# Changing a nanobody against a Clostridiaceae protein

The target is a putative Se/S carrier protein-like domain-containing protein from Clostridiaceae.

Target sequence: MDKYIVITFESVNFAMQTESVLKGKELAHQIIPTPREITLSCGLSVKTAYENIDIIKELIEDKSIRTKKMYVFEGLGSNKTFKEM

Starting nanobody, numbered sequentially along the chain: EVQLVESGGGLVQPGGSLRLSCAASGFTFSTATMGWFRQAPGQEREFVALIKEDGGRTDYSDSAKGRFTISRDNAKNTVYLQMNSLKPEDTGVYFCAALVRLNPFDPDDFPLYWGQGTQVTVSS

Folding the sequences together gives this model.
């Protein structure tokens, strides 16, 4: 519930392309502003459920989406933590 | 209701300049990430520029870098796109976009809103 993935990108266009791919596969997701904790990335990211991690890895491997990094976020509000995968 | 109204489009010669404006209402503008996208006939909508709520972080597409400048005026609830050195390939409909923080109790929920667009035509 309070554990999710944030995917970052080299460009906003890659983020929008990823959103389109996930929409076509009917996977729950949201375009979000890149969290302030994450630097050296473009300003938009994709948030999705942690349970989608294996599907995301498949899409990266078959080059359906082009990503920079993935982060696991856990917790709520000021107690939120994150770790690069 | 969230409204985004673009203006400032028009016909301009190659090498010319235009300044687009997007007047925003129905949300707390100062907490929203704002952007510009464009769409040429027969093409998908593509990213042009993005500006975070504090104005300190901006992103540009490769085609916009060095020619376009995004800015915001939080007192006027307005985001701007200054477009210089315009080329025919910049022709298209330019859309204002907002990622809006509507729910203060869910800081990770940013619904995305679009304006209706303003036409930019670069032709001699």
């Amino acid at each position: 519930m309070d554990k999710y993935i944030v995917i970052t990108f080299e460009s906003v266009n890659f983020a929008m392309q990823t959103e389109s791919v996930l929409k076509g596969k009917e996977l729950a997701h949201q375009i979000i502003p890149t969290p302030r904790e994450i630097t050296l990335s473009c300003g938009l990211s994709v948030k999705t459920a942690y349970e989608n991690i294996d599907i995301i890895k498949e899409l990266i491997e078959d080059k359906s989406i082009r990503t920079k990094k993935m982060y696991v976020f856990e917790g709520l509000g000021s107690n939120k933590t994150f770790k690069e995968m | 209701e969230v409204q985004l109204v673009e203006s400032g489009g028009g016909l301009v010669q190659p090498g010319g300049s235009l300044r687009l404006s997007c007047a925003a209402s129905g949300f707390t503008f100062s907490t929203a990430t704002m952007g510009w996208f464009r769409q040429a006939p027969g093409q998908e909508r593509e990213f042009v520029a993005l500006i975070k709520e504090d104005g300190g972080r901006t992103d540009y597409s490769d085609s916009a870098k060095g020619r376009f400048t995004i800015s915001r005026d939080n007192a006027k609830n307005t985001v701007y796109l200054q477009m210089n050195s315009l080329k025919p390939e910049d022709t298209g409909v330019y859309f204002c976009a907002a990622l809006v923080r509507l729910n203060p109790f869910d800081p990770d929920d940013f619904p995305l809103y679009w304006g209706q667009g303003t036409q930019v035509t670069v032709s001699s």

All structures and binding effects described here are predicted by computer, and none is measured in a laboratory.

## D108F and L112M

What do D108F and L112M, both in CDR3, do to the starting nanobody, our first reference? Predicted binding stays about the same, and neither change is kept. Binder Asp108 hydrogen-bonds to target Tyr4 and forms a salt bridge with target Lys80, whereas Phe108 rests against target Lys47. Either side chain at 112 only grazes target Met16.

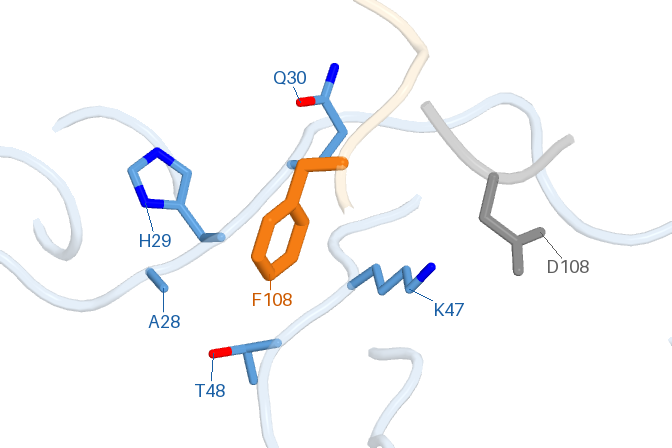
D108F near target Gln30 and Lys47, with the old binder laid onto the new pose, the old side chain gray, the new one orange and target residues blue. Throughout, dashed lines are the polar contacts of just the one model drawn; some don't hold up in repeat predictions, and the text doesn't count them.

## K52V and F110N

How does K52V in CDR2 fare with F110N in CDR3? The mutant is level by the score, so the reference stands. Val52 loses the lysine's hydrogen bond to the backbone of target Thr34. Phe110 lies against target Ile32 and Pro33, while the smaller asparagine keeps only Pro33. The contacts do not explain why these losses cost so little.

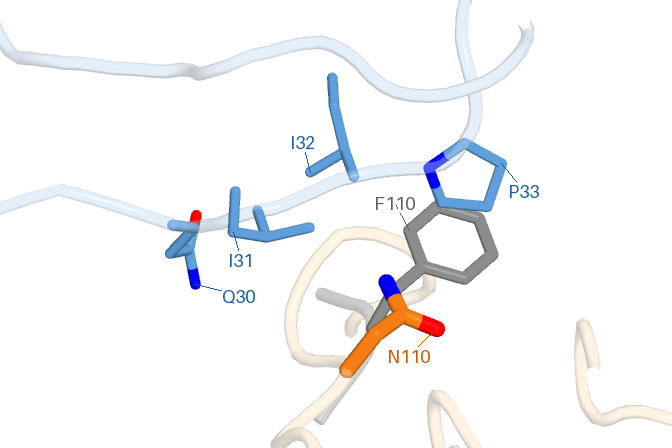
F110N beside target residues Gln30 to Pro33.

## E53D and F110M

What if E53D in CDR2 accompanies F110M? The modelled interaction is essentially unchanged, and the reference stays. Shortening binder Glu53 removes its salt bridge with target Arg36. Met110 gives up target Ile32 but holds Pro33 and adds a backbone hydrogen bond to target Gln30, which may compensate.

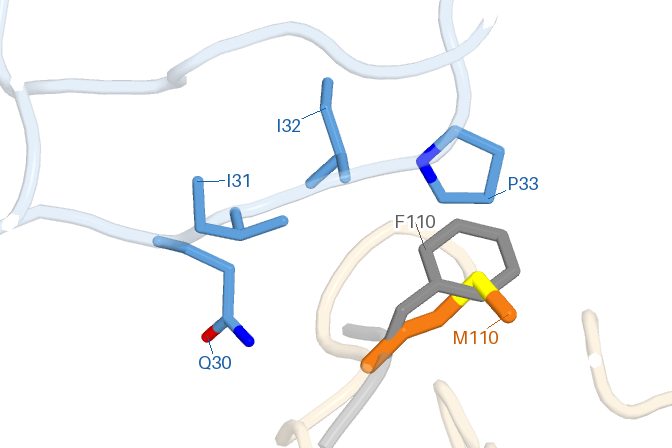
F110M with target Gln30, Ile31, Ile32 and Pro33.

## F110H and L112H

What comes of putting two histidines into CDR3, F110H and L112H? They are predicted to impair binding severely and are dropped. In the reference, Phe110 covers target Ile32 and Pro33, and Leu112 brushes target Met16. The mutant cannot be placed reliably on the target, so its contacts are unknown. Two polar rings may suit these nonpolar surroundings poorly.

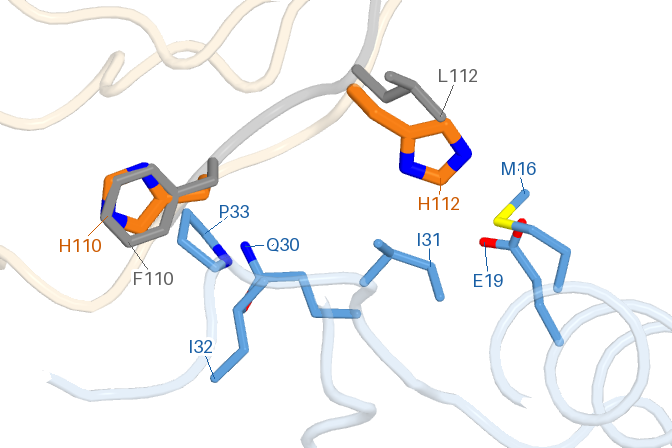
F110H and L112H, with target Met16, Glu19 and Gln30 to Pro33.

## K52S and L112M

Does pairing K52S with L112M make a difference? It is predicted to improve binding, and this mutant becomes the reference. Ser52 lacks the lysine's hydrogen bond to target Thr34, and residue 112 shifts its faint contact from target Met16 to Ile31. Binder Asp59 gains contact with target Val12 as binder Phe37 loses it. These rearrangements offer no clear explanation, and neither change can be credited alone.

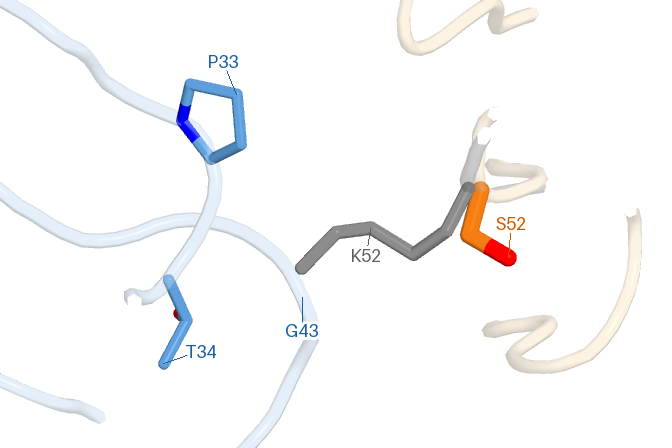
K52S near target Pro33, Thr34 and Gly43.

## D108Q and F110N

How do two amide side chains, D108Q and F110N, serve CDR3? The modelled interaction gets weaker, so neither is retained. Gln108 loses the aspartate's links to target Tyr4 and Lys80. Residue 110 leaves target Ile32 and Pro33 and merely skims target Lys23, suggesting that the loop sits differently when both positions change.

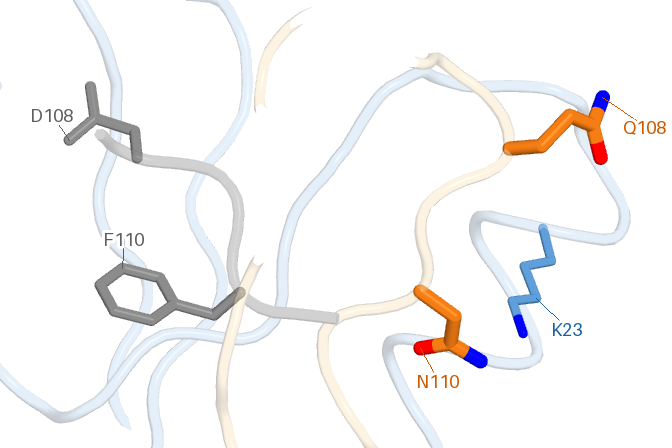
D108Q and F110N with target Lys23, the old binder superimposed on the new pose.

## D109G and F110L

What about the neighbouring CDR3 changes D109G and F110L? This mutant is inferior by the score and is set aside. Glycine has no side chain to replace the hydrogen bond from binder Asp109 to target Gln30, and it may loosen the loop. Leu110 keeps target Pro33 but misses Ile32. Either loss could contribute.

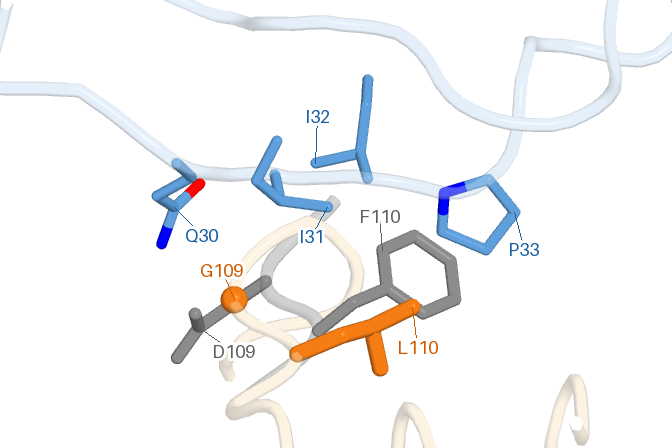
D109G and F110L alongside target residues Gln30 to Pro33.

## D108Y

What does D108Y do by itself? Predicted binding hardly moves, leaving the reference in place. The aspartate's hydrogen bond to target Tyr4 and salt bridge with Lys80 give way to packing against Tyr4 and a backbone hydrogen bond to target Lys47. It looks like an even trade.

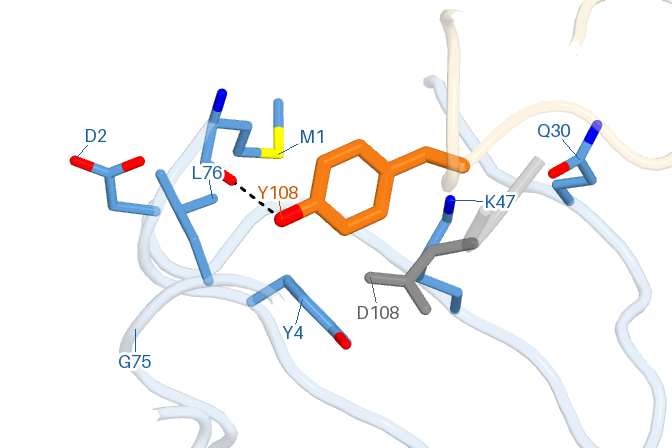
D108Y among target residues including Tyr4, Gln30 and Lys47.

## D108Y and P111R

And if D108Y comes with P111R, also in CDR3? The pair is predicted to boost binding, and both changes enter the reference. Where Asp108 makes two polar links, Tyr108 nestles against target Tyr4, Ile32, Pro35, Phe73 and Lys80. It also hydrogen-bonds to target Glu37 and makes a backbone hydrogen bond to Lys47. A ring tipped with a hydroxyl suits such a mixed pocket.

Binder Pro111 only grazes target Gln30, and Arg111 has no lasting contact. Since D108Y alone is neutral, replacing the rigid proline may free the loop to seat the tyrosine.

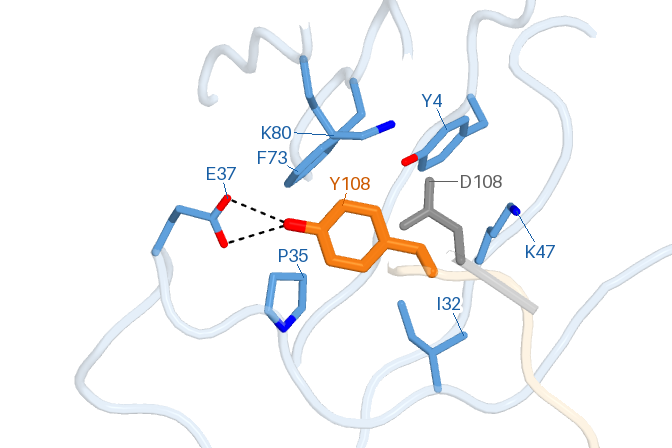
D108Y with target Tyr4, Ile32, Pro35, Glu37, Lys47, Phe73 and Lys80.

## L50D

How does CDR2 respond to L50D? The modelled interaction gets much weaker, and leucine stays. Binder Leu50 sits against target Gly43 and Leu44, while the mutant yields no dependable pose. The likely reason is that aspartate, short and charged, is costly to bury against this nonpolar patch.

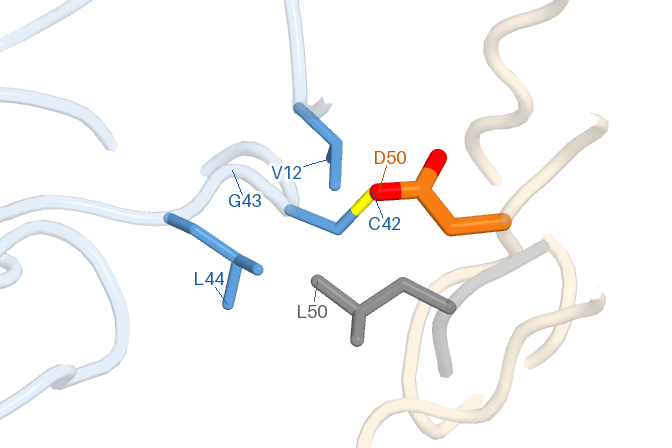
L50D with target Val12, Cys42, Gly43 and Leu44.

## F105Y

Does F105Y, which adds one hydroxyl to CDR3, matter? The mutant is superior by the score and takes over as the reference. Neither ring makes steady contact with the target, so the effect is presumably indirect. Elsewhere, binder Leu50 reaches target Cys42, and binder Arg57 settles against target Leu40 and hydrogen-bonds to its backbone. Binder Asp59 loses its hydrogen bond to target Gly43, and Tyr108 lets go of target Ile32.

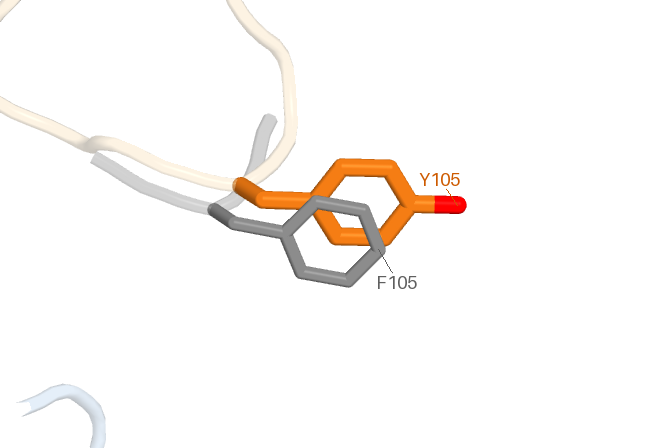
F105Y, with no target residue near enough to be drawn.

## L99F and Y108L

What follows when CDR3 gains one ring and gives up another through L99F and Y108L? The exchange is predicted to diminish binding and is not kept. Binder Leu99 spans target Ile31, Ile32, Pro33 and Leu44, but the bulkier Phe99 misses Ile32. Leu108 stays in the tyrosine's pocket and adds target Val6, yet loses Pro35 and the hydrogen bond to Glu37. The two effects cannot be separated.

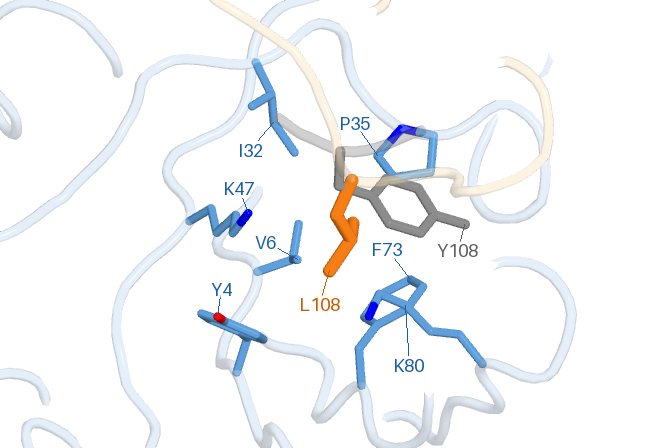
Y108L amid target residues including Tyr4, Val6, Pro35, Phe73 and Lys80.

## L50M and D109E

How much do the chemically conservative changes L50M and D109E alter things? The mutant is far inferior by the score, so the reference holds. Met50 keeps target Gly43 and Leu44 but trades Cys42 for Val12, and the longer Glu109 loses the hydrogen bond to target Gln30. Binder Leu99 also parts from target Leu44. Shape and length may matter at one or both positions, beyond chemical class.

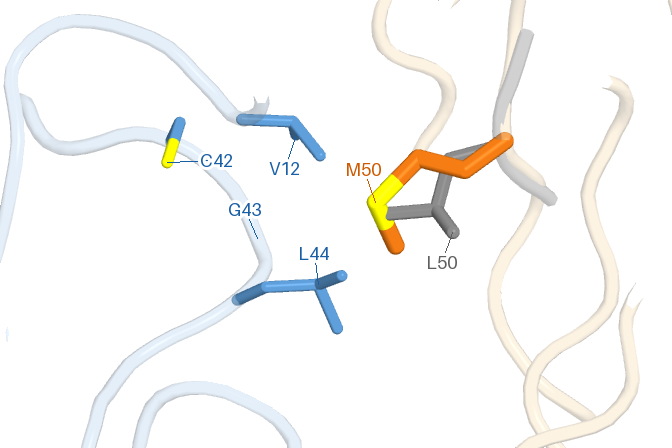
L50M beside target Val12 and Cys42 to Leu44.

## R57D

What does reversing a CDR2 charge with R57D do? Predicted binding is about equal, and arginine remains. Binder Arg57 touches target Leu40 and Cys42 and hydrogen-bonds to the Leu40 backbone, but lies near the like charge of target Arg36. Asp57 exchanges all this for a salt bridge with Arg36. The better charge pairing apparently offsets the lost contacts.

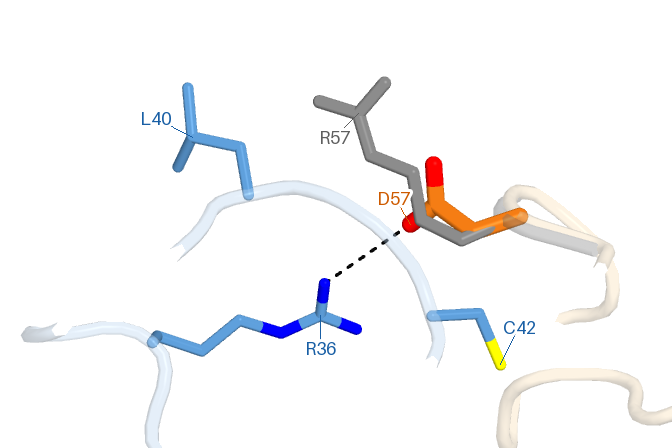
R57D with target Arg36, Leu40 and Cys42.

## S52R and F110S

What happens when S52R enlarges a CDR2 side chain and F110S shrinks one in CDR3? The modelled interaction holds steady, as does the reference. Ser52 scarcely reaches target Cys42, whereas Arg52 hydrogen-bonds to the backbone of target Thr34, close to the positive Arg36. Ser110 replaces packing on target Ile32 and Pro33 with a hydrogen bond to the Ile31 backbone. Binder Glu53 and Asp54 gain salt bridges with target Arg36, so polar contacts may make up for the missing ring.

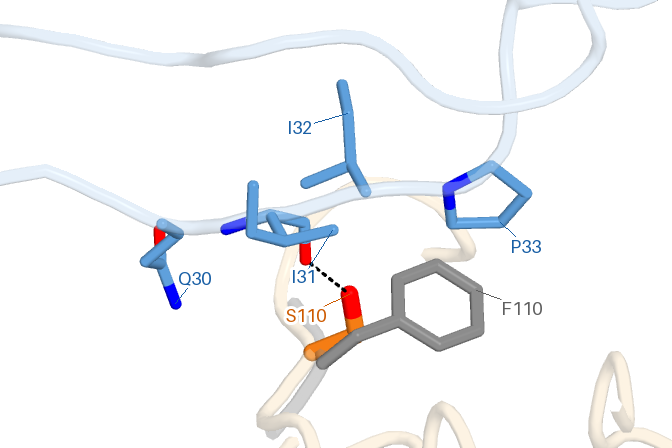
F110S next to target residues Gln30 to Pro33.

## L99H

How does L99H in CDR3 fare alone? It is predicted to impair binding greatly and is discarded. His99 retains target Pro33 and Leu44 but loses the leucine's contacts with Ile31 and Ile32. In CDR2, binder Arg57 also releases target Leu40. A flat, polar ring probably fits poorly in the hydrophobic cluster that leucine occupies.

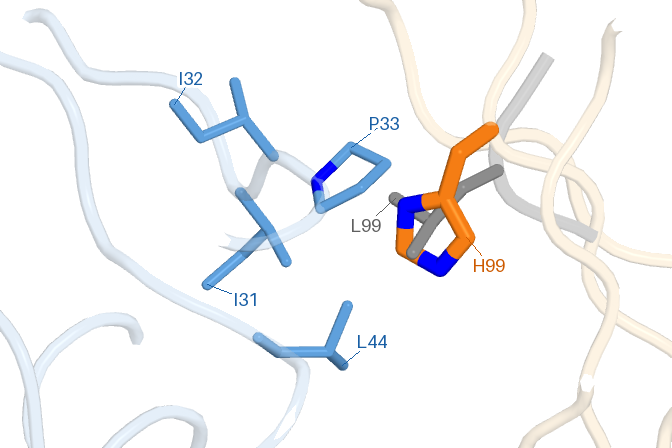
L99H with target Ile31, Ile32, Pro33 and Leu44.

## D106Y and F110L

What is the effect of combining D106Y with F110L in CDR3? The modelled interaction weakens, and both changes are left behind. Binder Asp106 brushes target Lys47, while Tyr106 finds no steady partner. Leu110 still covers target Ile32 and Pro33 but lacks the backbone hydrogen bond to Gln30. Both mutants containing F110L fall below their references, though neither tests it alone.

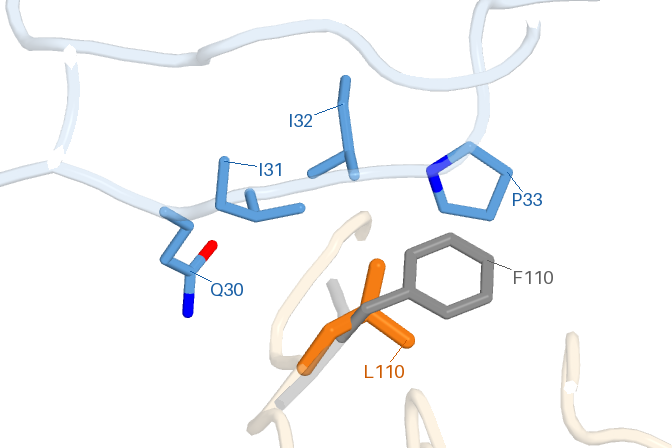
F110L by target Gln30, Ile31, Ile32 and Pro33.

## T33W and Y108K

Where do T33W in CDR1 and Y108K in CDR3 lead? Together they are predicted to diminish binding, so the reference is unchanged. Binder Trp33 contacts target Pro33 just as threonine does. Lys108 keeps much of the tyrosine's packing and turns the hydrogen bond with target Glu37 into a salt bridge, but brings positive charge near target Lys80. That repulsion or the tryptophan's bulk could be responsible.

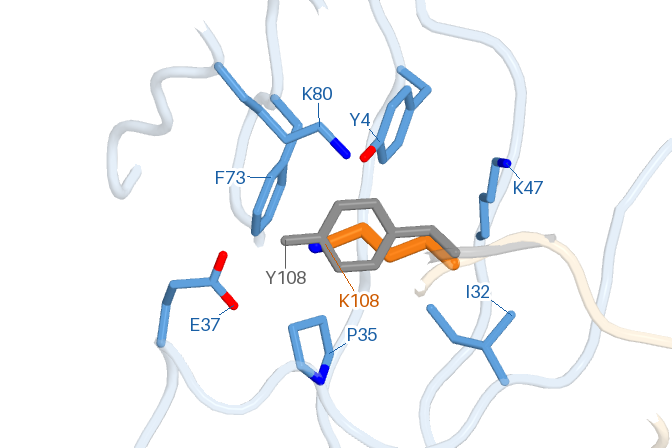
Y108K among target residues including Tyr4, Glu37, Phe73 and Lys80.

## I51Y and D59S

How do I51Y and D59S act together in CDR2? By the score the mutant is far inferior, and it is not adopted. Binder Asp59 rests on target Cys42 and Ile51 just reaches it, while neither replacement holds any steady contact. Binder Leu50 also loses target Cys42, and Arg57 loses target Leu40, suggesting that CDR2 is disturbed along this target loop.

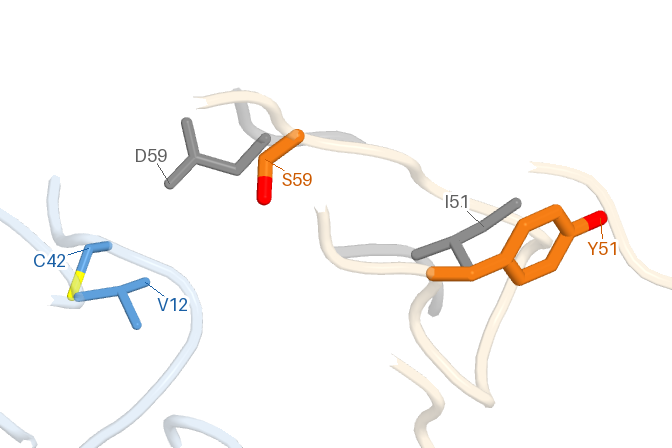
I51Y and D59S with target Val12 and Cys42.

## What the predictions favor

The best design carries K52S, F105Y, D108Y, P111R and L112M. It is far superior to the start by the score, and its interface is predicted with confidence.

Final sequence: EVQLVESGGGLVQPGGSLRLSCAASGFTFSTATMGWFRQAPGQEREFVALISEDGGRTDYSDSAKGRFTISRDNAKNTVYLQMNSLKPEDTGVYFCAALVRLNPYDPYDFRMYWGQGTQVTVSS

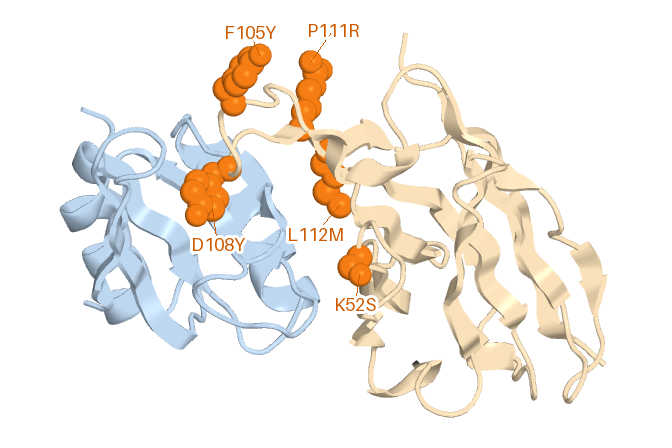
The whole final complex, with the target pale blue, the binder pale orange and side chains that differ from the start as orange spheres.

The predictions favor a hydrophobic centre, with binder Leu50 on target Cys42, Gly43 and Leu44, and binder Leu99 on target Ile31 to Pro33 and Leu44. The binder's framework aromatics Phe37, Phe47 and Trp114, never varied here, cover the target helix at Val12 and Met16.

At binder position 108 they favor tyrosine, accompanied by Arg111, filling the pocket around target Tyr4 and Phe73 and hydrogen-bonding to Glu37. Binder Tyr105 helps without steady target contact. Asp59 against target Cys42 and Asp109 against target Gln30 seem worth keeping, although the evidence comes from paired changes. Binder Phe110 is a sound choice but is replaceable in some combinations, and position 57 accepts either arginine or aspartate.

Above all, the predictions argue against aspartate at binder position 50 and histidine at 99, and against the pairs F110H with L112H, L50M with D109E, and I51Y with D59S. They favor keeping the central leucines intact and varying the loop residues around them.